Researcher: The target is a CdiI immunity protein domain-containing protein from Moraxella, possibly just one domain of it, and the binder is a nanobody.

Target sequence: MKKISRNHLEKLYDLETILSYLNPDIISDDVYDKLVHLSFDDYDRIIDIAYANHFESLDDINKNAFKKIINQSLNELSDEDIDYIFQSTTYFPMENSENHQFVKNLLLTIKDRFDWI

Starting nanobody: QVQLAETGGGLVQPGGARTLSCAASESDAVVLKMGWYRQAPGKPRELVAEILTSGLSHYGDSLKGRFTISRDNAANTVNLQMNNLAPEDTALYYCNARVWVGGRKVDYWGQGTQVTVSS

Predicted complex (target, then binder):
Amino acid sequence: MKKISRNHLEKLYDLETILSYLNPDIISDDVYDKLVHLSFDDYDRIIDIAYANHFESLDDINKNAFKKIINQSLNELSDEDIDYIFQSTTYFPMENSENHQFVKNLLLTIKDRFDWI
Amino acid sequence: QVQLAETGGGLVQPGGARTLSCAASESDAVVLKMGWYRQAPGKPRELVAEILTSGLSHYGDSLKGRFTISRDNAANTVNLQMNNLAPEDTALYYCNARVWVGGRKVDYWGQGTQVTVSS
Repeated sequence: MKKISRNHLEKLYDLETILSYLNPDIISDDVYDKLVHLSFDDYDRIIDIAYANHFESLDDINKNAFKKIINQSLNELSDEDIDYIFQSTTYFPMENSENHQFVKNLLLTIKDRFDWI
Repeated sequence: QVQLAETGGGLVQPGGARTLSCAASESDAVVLKMGWYRQAPGKPRELVAEILTSGLSHYGDSLKGRFTISRDNAANTVNLQMNNLAPEDTALYYCNARVWVGGRKVDYWGQGTQVTVSS
């Protein structure tokens, strides 16, 4: 079993919090119904449904924190670190064999769509 | 394990302000999230505010704009600044920390600190 560093545990939890917007056990039935019909590579539509309104409603402090989480996840977490999150949690839309690639593509697409530091 | 030391409660006049503070003592634990909950008599416990290591924070709907949470990651200390307090804010305020320990996430709770708003 891979050992996750102490510093990476905090960053993984931050990432889990961002990914919770795709957790079928947390999201509303309306959001679930919109997401369940999407292919896993339709990142723009996933973002429109699960992230766009939430991000735009954040104050400046929380927008900066959100951006920080995305940047640290892309720059500091390994593929194995990201895959570790999925041991206990499933997210829409899912293909188990490439979880880290889905997450990285999602985060890069979010980064491209929103103003950035 | 993890101990939570809460301070700052007490009696305050309506319209007044108060800062609650909570420090997490640690051993082999990583503090992932800290926050505050409150419980008034006869009501369920409710989220007041929570904050991640990154600074990402969330507030209970009834508290937006009056309360501010902040965190000192190096000290594992969370502060709740409460402004324009009203009798409806009278409650027992609990510090919460979500911690990674022994390969899993565990929630720890303080014993609570009373805030009473009355003239």

Where is the site?

Modeller: On a mostly helical surface, where acidic target residues E10, D14 and E16 lie among L9, Y13, T17 and I69. Numbering runs sequentially along each chain, not by an antibody scheme. All structures and binding outcomes here are predictions from modelled interfaces, not measurements.

Researcher: What does S54R do in the nanobody's CDR2?

Modeller: It is expected to hurt badly. The serine rests against target I69, and with arginine the complex has no reliable pose. A long, charged side chain may not fit there.

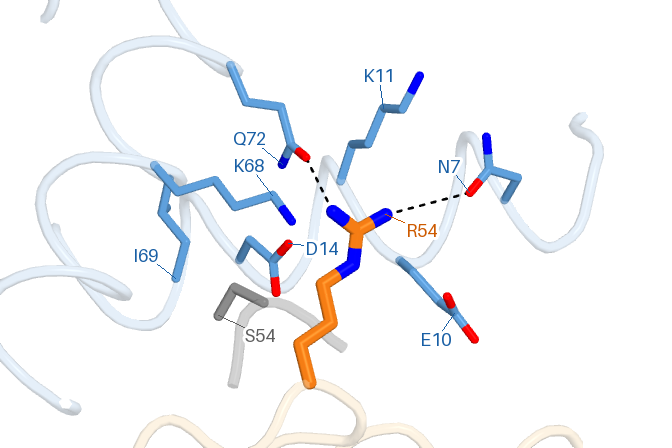
S54R near target E10, D14 and I69, with the old side chain gray, the new one orange and target residues blue. Here and below, any dashes link polar atoms that lie close in one sampled model; the text follows the consensus of the predictions, so the two can differ.

Researcher: And V30D+W100Y, in CDR1 and CDR3?

Modeller: These are expected to hurt greatly. V30 touches target R6, L9 and E10, while W100 meets target L9 and Y84. The mutant cannot be placed reliably, perhaps because both swaps shed nonpolar surface.

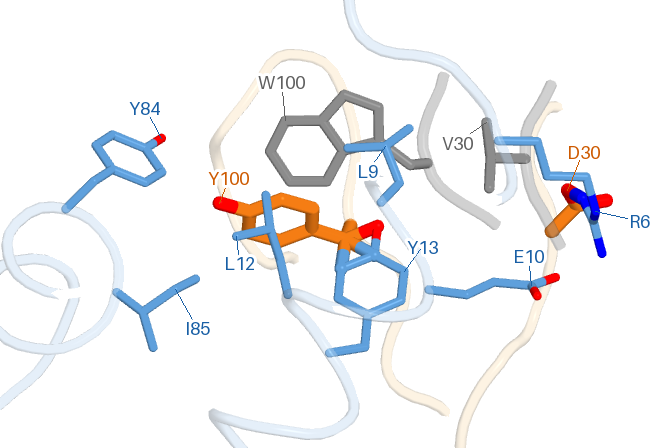
V30D+W100Y with target R6, L9, E10 and Y84.

Researcher: What about L52T in CDR2?

Modeller: That is expected to help, and it becomes the baseline. Leucine lies against target Y13, D14 and T17; threonine keeps the T17 contact and hydrogen-bonds to D14. The pose shifts, loosening CDR1 around binder A29 and V30, while binder K33 gains a salt bridge to target E16 and a hydrogen bond to T17. A small hydroxyl side chain seems to suit this acidic patch.

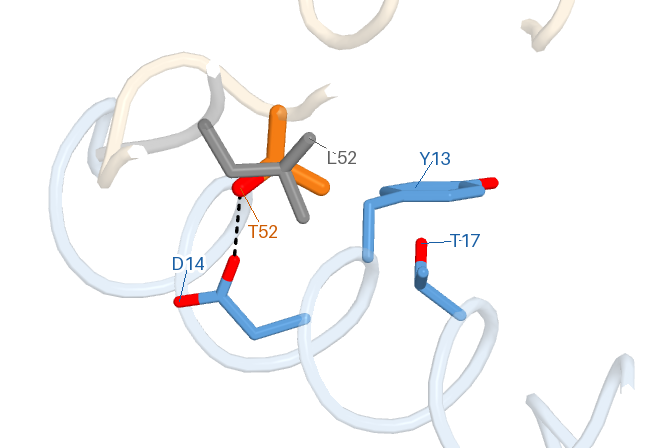
L52T with target Y13, D14 and T17.

Researcher: V30H+L32D+T52P+R98Y?

Modeller: Expect them to hurt severely. No dependable pose emerges. Proline cannot supply T52's hydrogen bond to target D14, tyrosine cannot replace R98's salt bridge to target E16, and D32 brings negative charge toward target E10. Any could contribute.

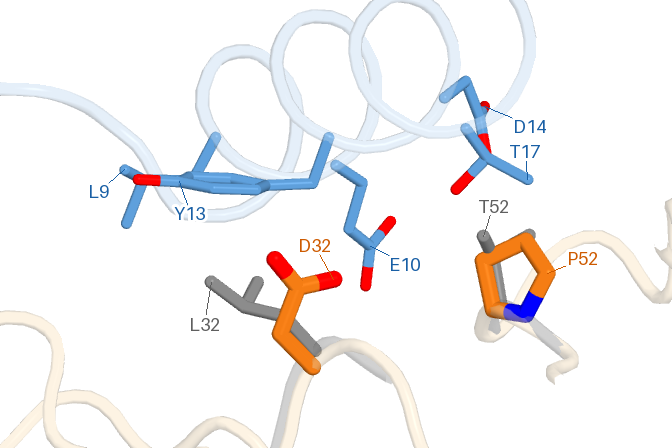
L32D and T52P overlaid on the baseline pose, with target L9, E10, Y13 and D14.

Researcher: How does L56Y fare in CDR2?

Modeller: It is expected to hurt a great deal. Leucine nestles among target D14, T17, I18, F66 and I69. Tyrosine leaves D14 but keeps the rest, reaches A65 and hydrogen-bonds to target Y21. Those contacts don't explain the loss.

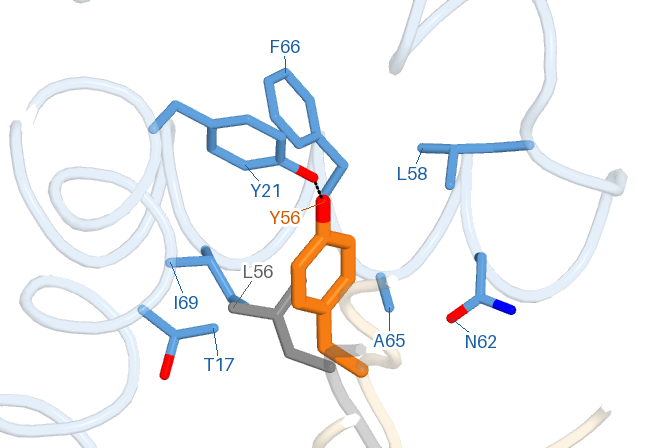
L56Y with target T17, Y21, F66 and I69.

Researcher: Then K33E+T52H+T53K+W100Q?

Modeller: This set is expected to hurt heavily, leaving no trustworthy pose. K33E turns target E16's salt-bridge partner into a like charge, which probably repels. The threonines' hydrogen bonds to target D14 and E10 are also at stake, along with W100's nonpolar contacts.

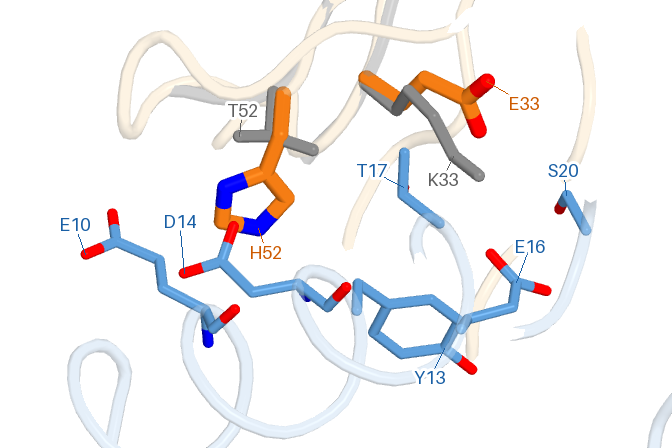
K33E and T52H overlaid on the baseline pose, with target D14, E16 and T17.

Researcher: And K33A+T52R+S57F+R98Y?

Modeller: They too are expected to hurt badly. Both positive partners of target E16 disappear, and bulky residues replace the small ones bonding to target D14 and N62. With no credible pose, the causes cannot be separated.

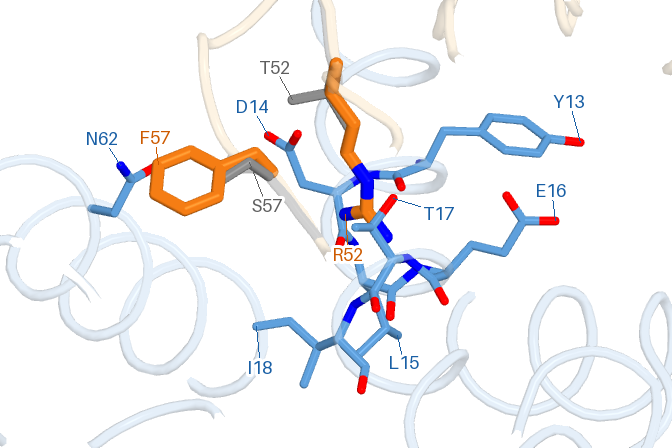
T52R and S57F overlaid on the baseline pose, with target D14, T17 and N62.

Researcher: What comes of T53V+S57A in CDR2?

Modeller: The pair is expected to help and joins the baseline. Valine rests against target E10, where threonine made a hydrogen bond. Alanine gives up serine's bond to target N62 and only grazes N62 and Y21, while binder Y59 gains contact with target L58. Those bonds may be worth little when water competes for them, though neither swap can be credited alone.

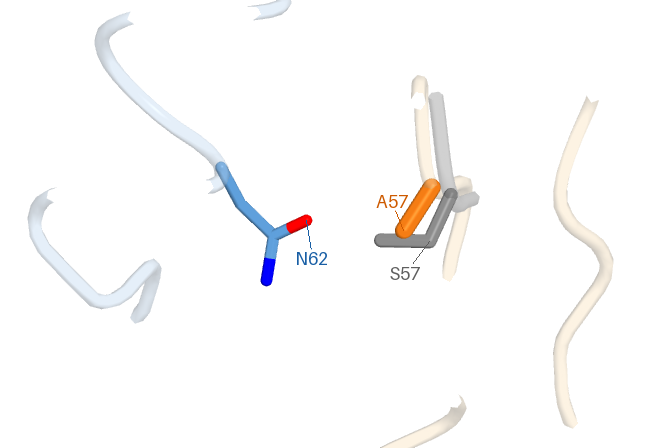
S57A with target N62.

Researcher: L32D+L56V?

Modeller: These are expected to hurt sharply, and the pose becomes uncertain. Binder L32 covers target L9 and Y13, a poor setting for a charge. Valine may be too short to fill L56's place among target I18, F66 and I69.

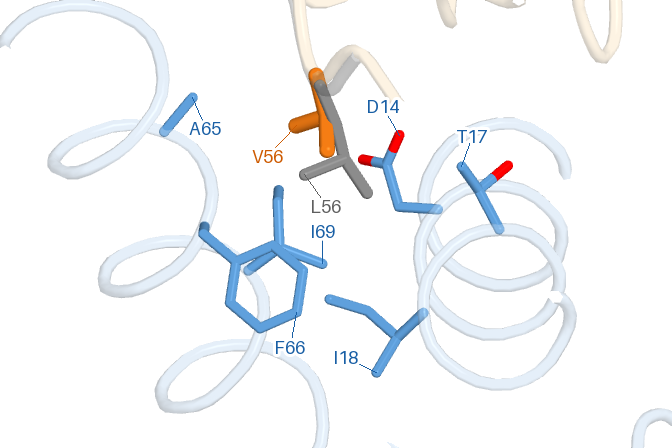
L56V overlaid on the baseline pose, with target I18, F66 and I69.

Researcher: How about L32R+V53S+S54G+G55D?

Modeller: The prediction is that they hurt greatly, with no settled pose. Arginine puts a charge by target L9, and glycine removes S54's hydrogen bond to target D14. Changing V53 and G55 alongside obscures the cause.

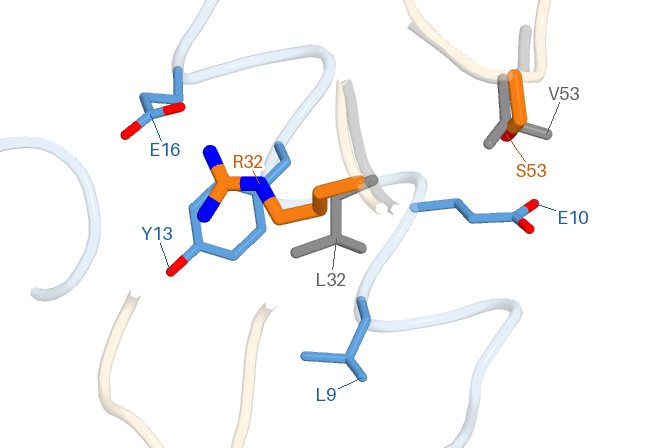
L32R and V53S overlaid on the baseline pose, with target L9, E10 and Y13.

Researcher: And T52D+H58I, both in CDR2?

Modeller: Together they are expected to hurt a lot. T52 hydrogen-bonds to target D14, and H58 lies against target S20 and Y21. The mutant has no reliable placement; aspartate facing D14 plausibly repels it.

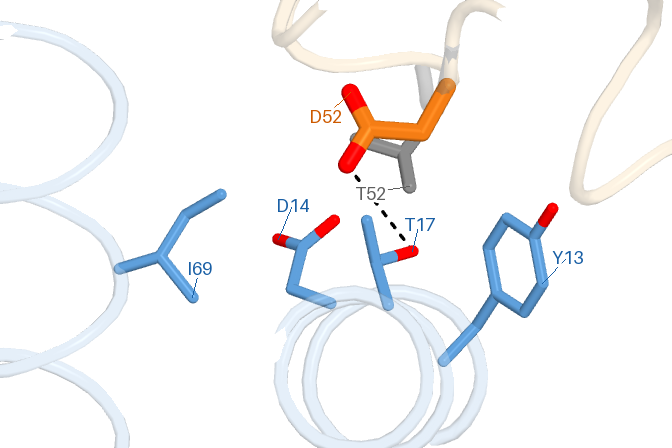
T52D with target Y13, D14 and T17.

Researcher: What happens with L32F+Y59H?

Modeller: They are expected to hurt considerably. Phenylalanine keeps leucine's contacts with target L9 and Y13 and adds R6 and E10. Histidine, however, loses binder Y59's backbone hydrogen bond to target H54 and its contact with target L58. That loss may outweigh the added surface, or the larger ring may fit poorly.

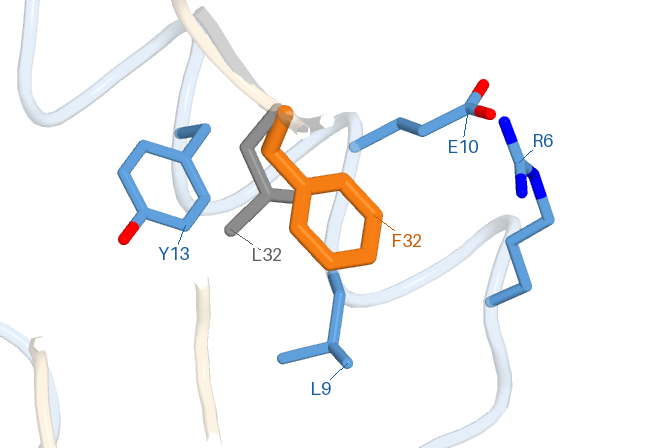
L32F with target R6, L9, E10 and Y13.

Researcher: G55Y+Y59T?

Modeller: This pair is expected to hurt substantially. Binder G55 only skims target N62 and A65, whereas tyrosine meets target I61, and new hydrogen bonds form nearby. But threonine forfeits Y59's hold on target H54 and L58. That could be the cost, as could losing glycine's backbone freedom.

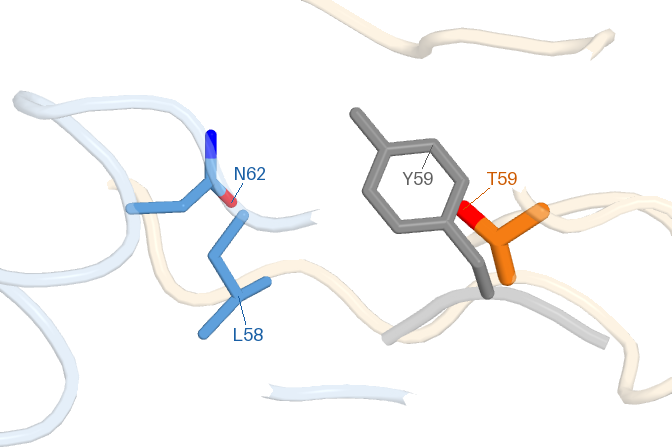
Y59T with target L58 and N62.

Researcher: What of T52I+S54A+L56V+Y59F?

Modeller: They are expected to hurt severely. The hydroxyls that binder T52 and S54 offer target D14 both vanish, and L56 shortens. No convincing pose remains, perhaps partly because D14 loses those partners.

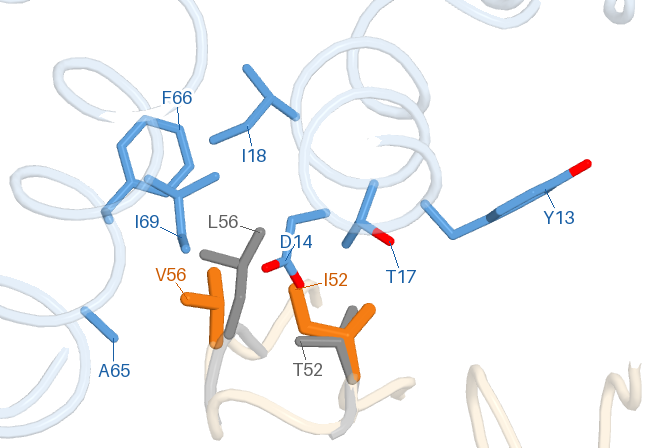
T52I and L56V overlaid on the baseline pose, with target D14, T17, F66 and I69.

Researcher: And T52K+V53E+L56N+W100Y?

Modeller: Again they are expected to hurt badly, and the nanobody cannot be placed with confidence. Glutamate would face target E10, and polar asparagine would sit among target I18, F66 and I69. Lysine might pair with target D14, but the combination shows no benefit.

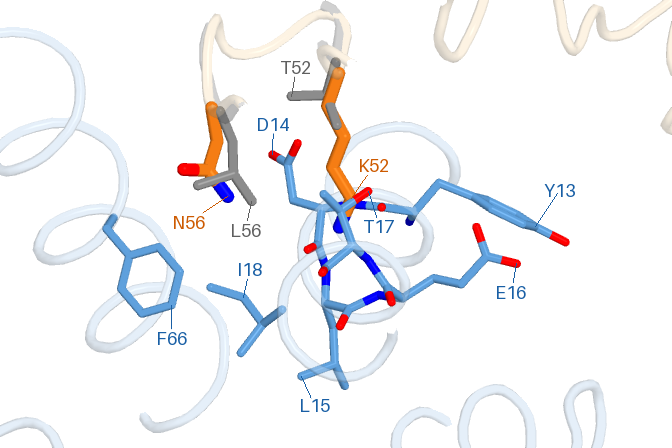
T52K and L56N overlaid on the baseline pose, with target D14, T17, I18 and F66.

Researcher: What does L32A do by itself in CDR1?

Modeller: It is expected to hurt greatly. Leucine spans target L9 and Y13; alanine reaches only Y13, and the pose shifts. This suggests the position needs enough nonpolar bulk to bridge them.

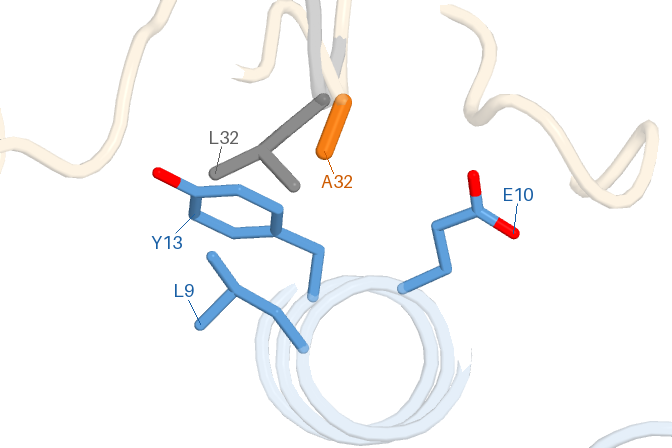
L32A with target L9, E10 and Y13.

Researcher: H58I+G102N+G103D+K105M, across CDR2 and CDR3?

Modeller: These are expected to help, and the baseline takes all four. Isoleucine lies against target T17 and Y21, where histidine met S20 and Y21. D103 forms a salt bridge with target K3, which glycine could not. M105 keeps lysine's contact with target Y13, and position 102 still has no steady partner. Binder Y59 leaves target H54 and L58 for a backbone hydrogen bond to Y21.

The new charge pair and more nonpolar packing are plausible reasons, but neither is isolated. Since H58I is tolerated here, T52D looks the likelier problem in the earlier pair.

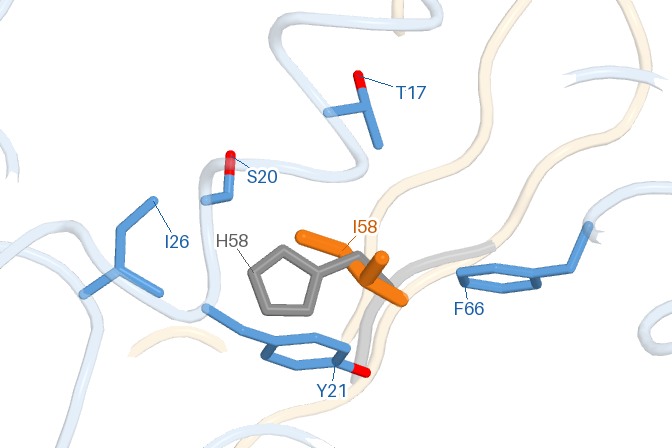
H58I with target T17, S20 and Y21.

Researcher: And A57G+Y59R in CDR2?

Modeller: They are expected to hurt a great deal. Glycine makes a backbone hydrogen bond to target N62, which alanine only brushes. Arginine trades Y59's bond to target Y21 for one to target S57. Meanwhile binder T52 and L56 lose their packing against target D14, so the loop may sit less snugly.

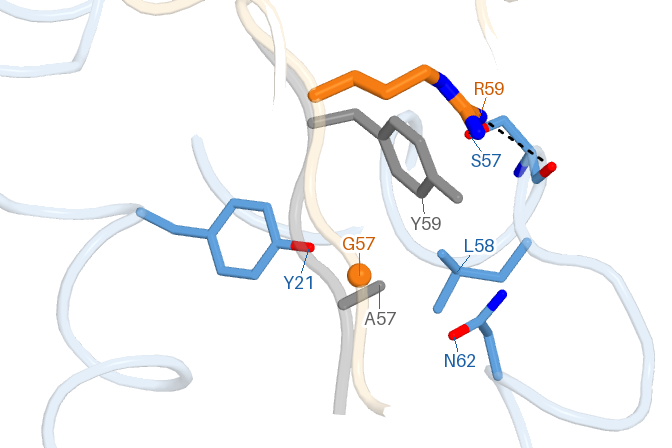
A57G+Y59R with target Y21, S57, L58 and N62.

Researcher: K33Q+T52K?

Modeller: Expect them to hurt heavily, with no dependable pose. Glutamine cannot keep K33's salt bridge to target E16, and lysine may be too long for T52's place against target D14 and T17.

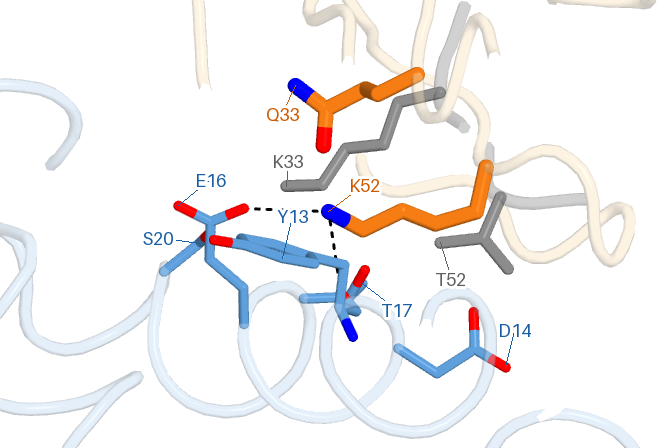
K33Q+T52K with target D14, E16 and T17.

Researcher: Which design comes out best overall?

Modeller: The one carrying L52T+T53V+S57A+H58I+G102N+G103D+K105M. It is predicted to bind far better than the start, with a confidently modelled interface. Its framework also takes part, with binder L47 against target I26 and binder D61 hydrogen-bonding to target S28 and H54.

Final nanobody: QVQLAETGGGLVQPGGARTLSCAASESDAVVLKMGWYRQAPGKPRELVAEITVSGLAIYGDSLKGRFTISRDNAANTVNLQMNNLAPEDTALYYCNARVWVNDRMVDYWGQGTQVTVSS

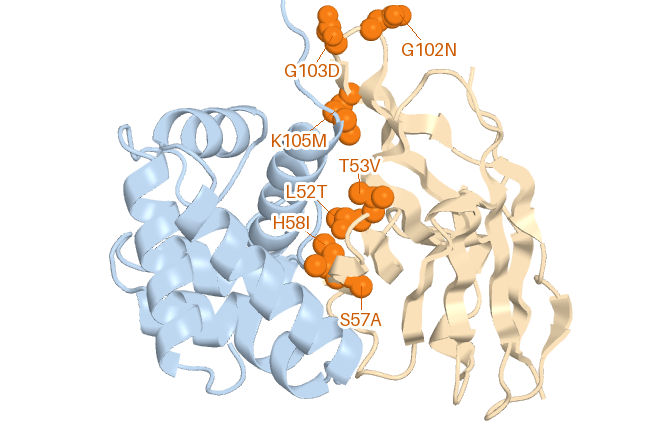
The final complex, with the target pale blue, the binder pale orange and side chains differing from the start as orange spheres.

Researcher: So what does this target want from a binder?

Modeller: The predictions favor small hydroxyl side chains at binder positions 52 and 54 for target D14, and positive ones at 33 and 98 for target E16. They favor leucine at 32, alongside W100, over target L9 and Y13, and leucine at 56 among target I18, F66 and I69. Support for V53, A57, I58, M105 and an acidic residue at 103 facing target K3 comes only from combined swaps, as does the case for keeping Y59.

They argue against shrinking L32, putting tyrosine at 56 or arginine at 54, and, less directly, placing negative charge opposite target E10, D14 or E16. Extra contacts alone do not make a better predicted binder here; size and chemistry appear to need matching at each position.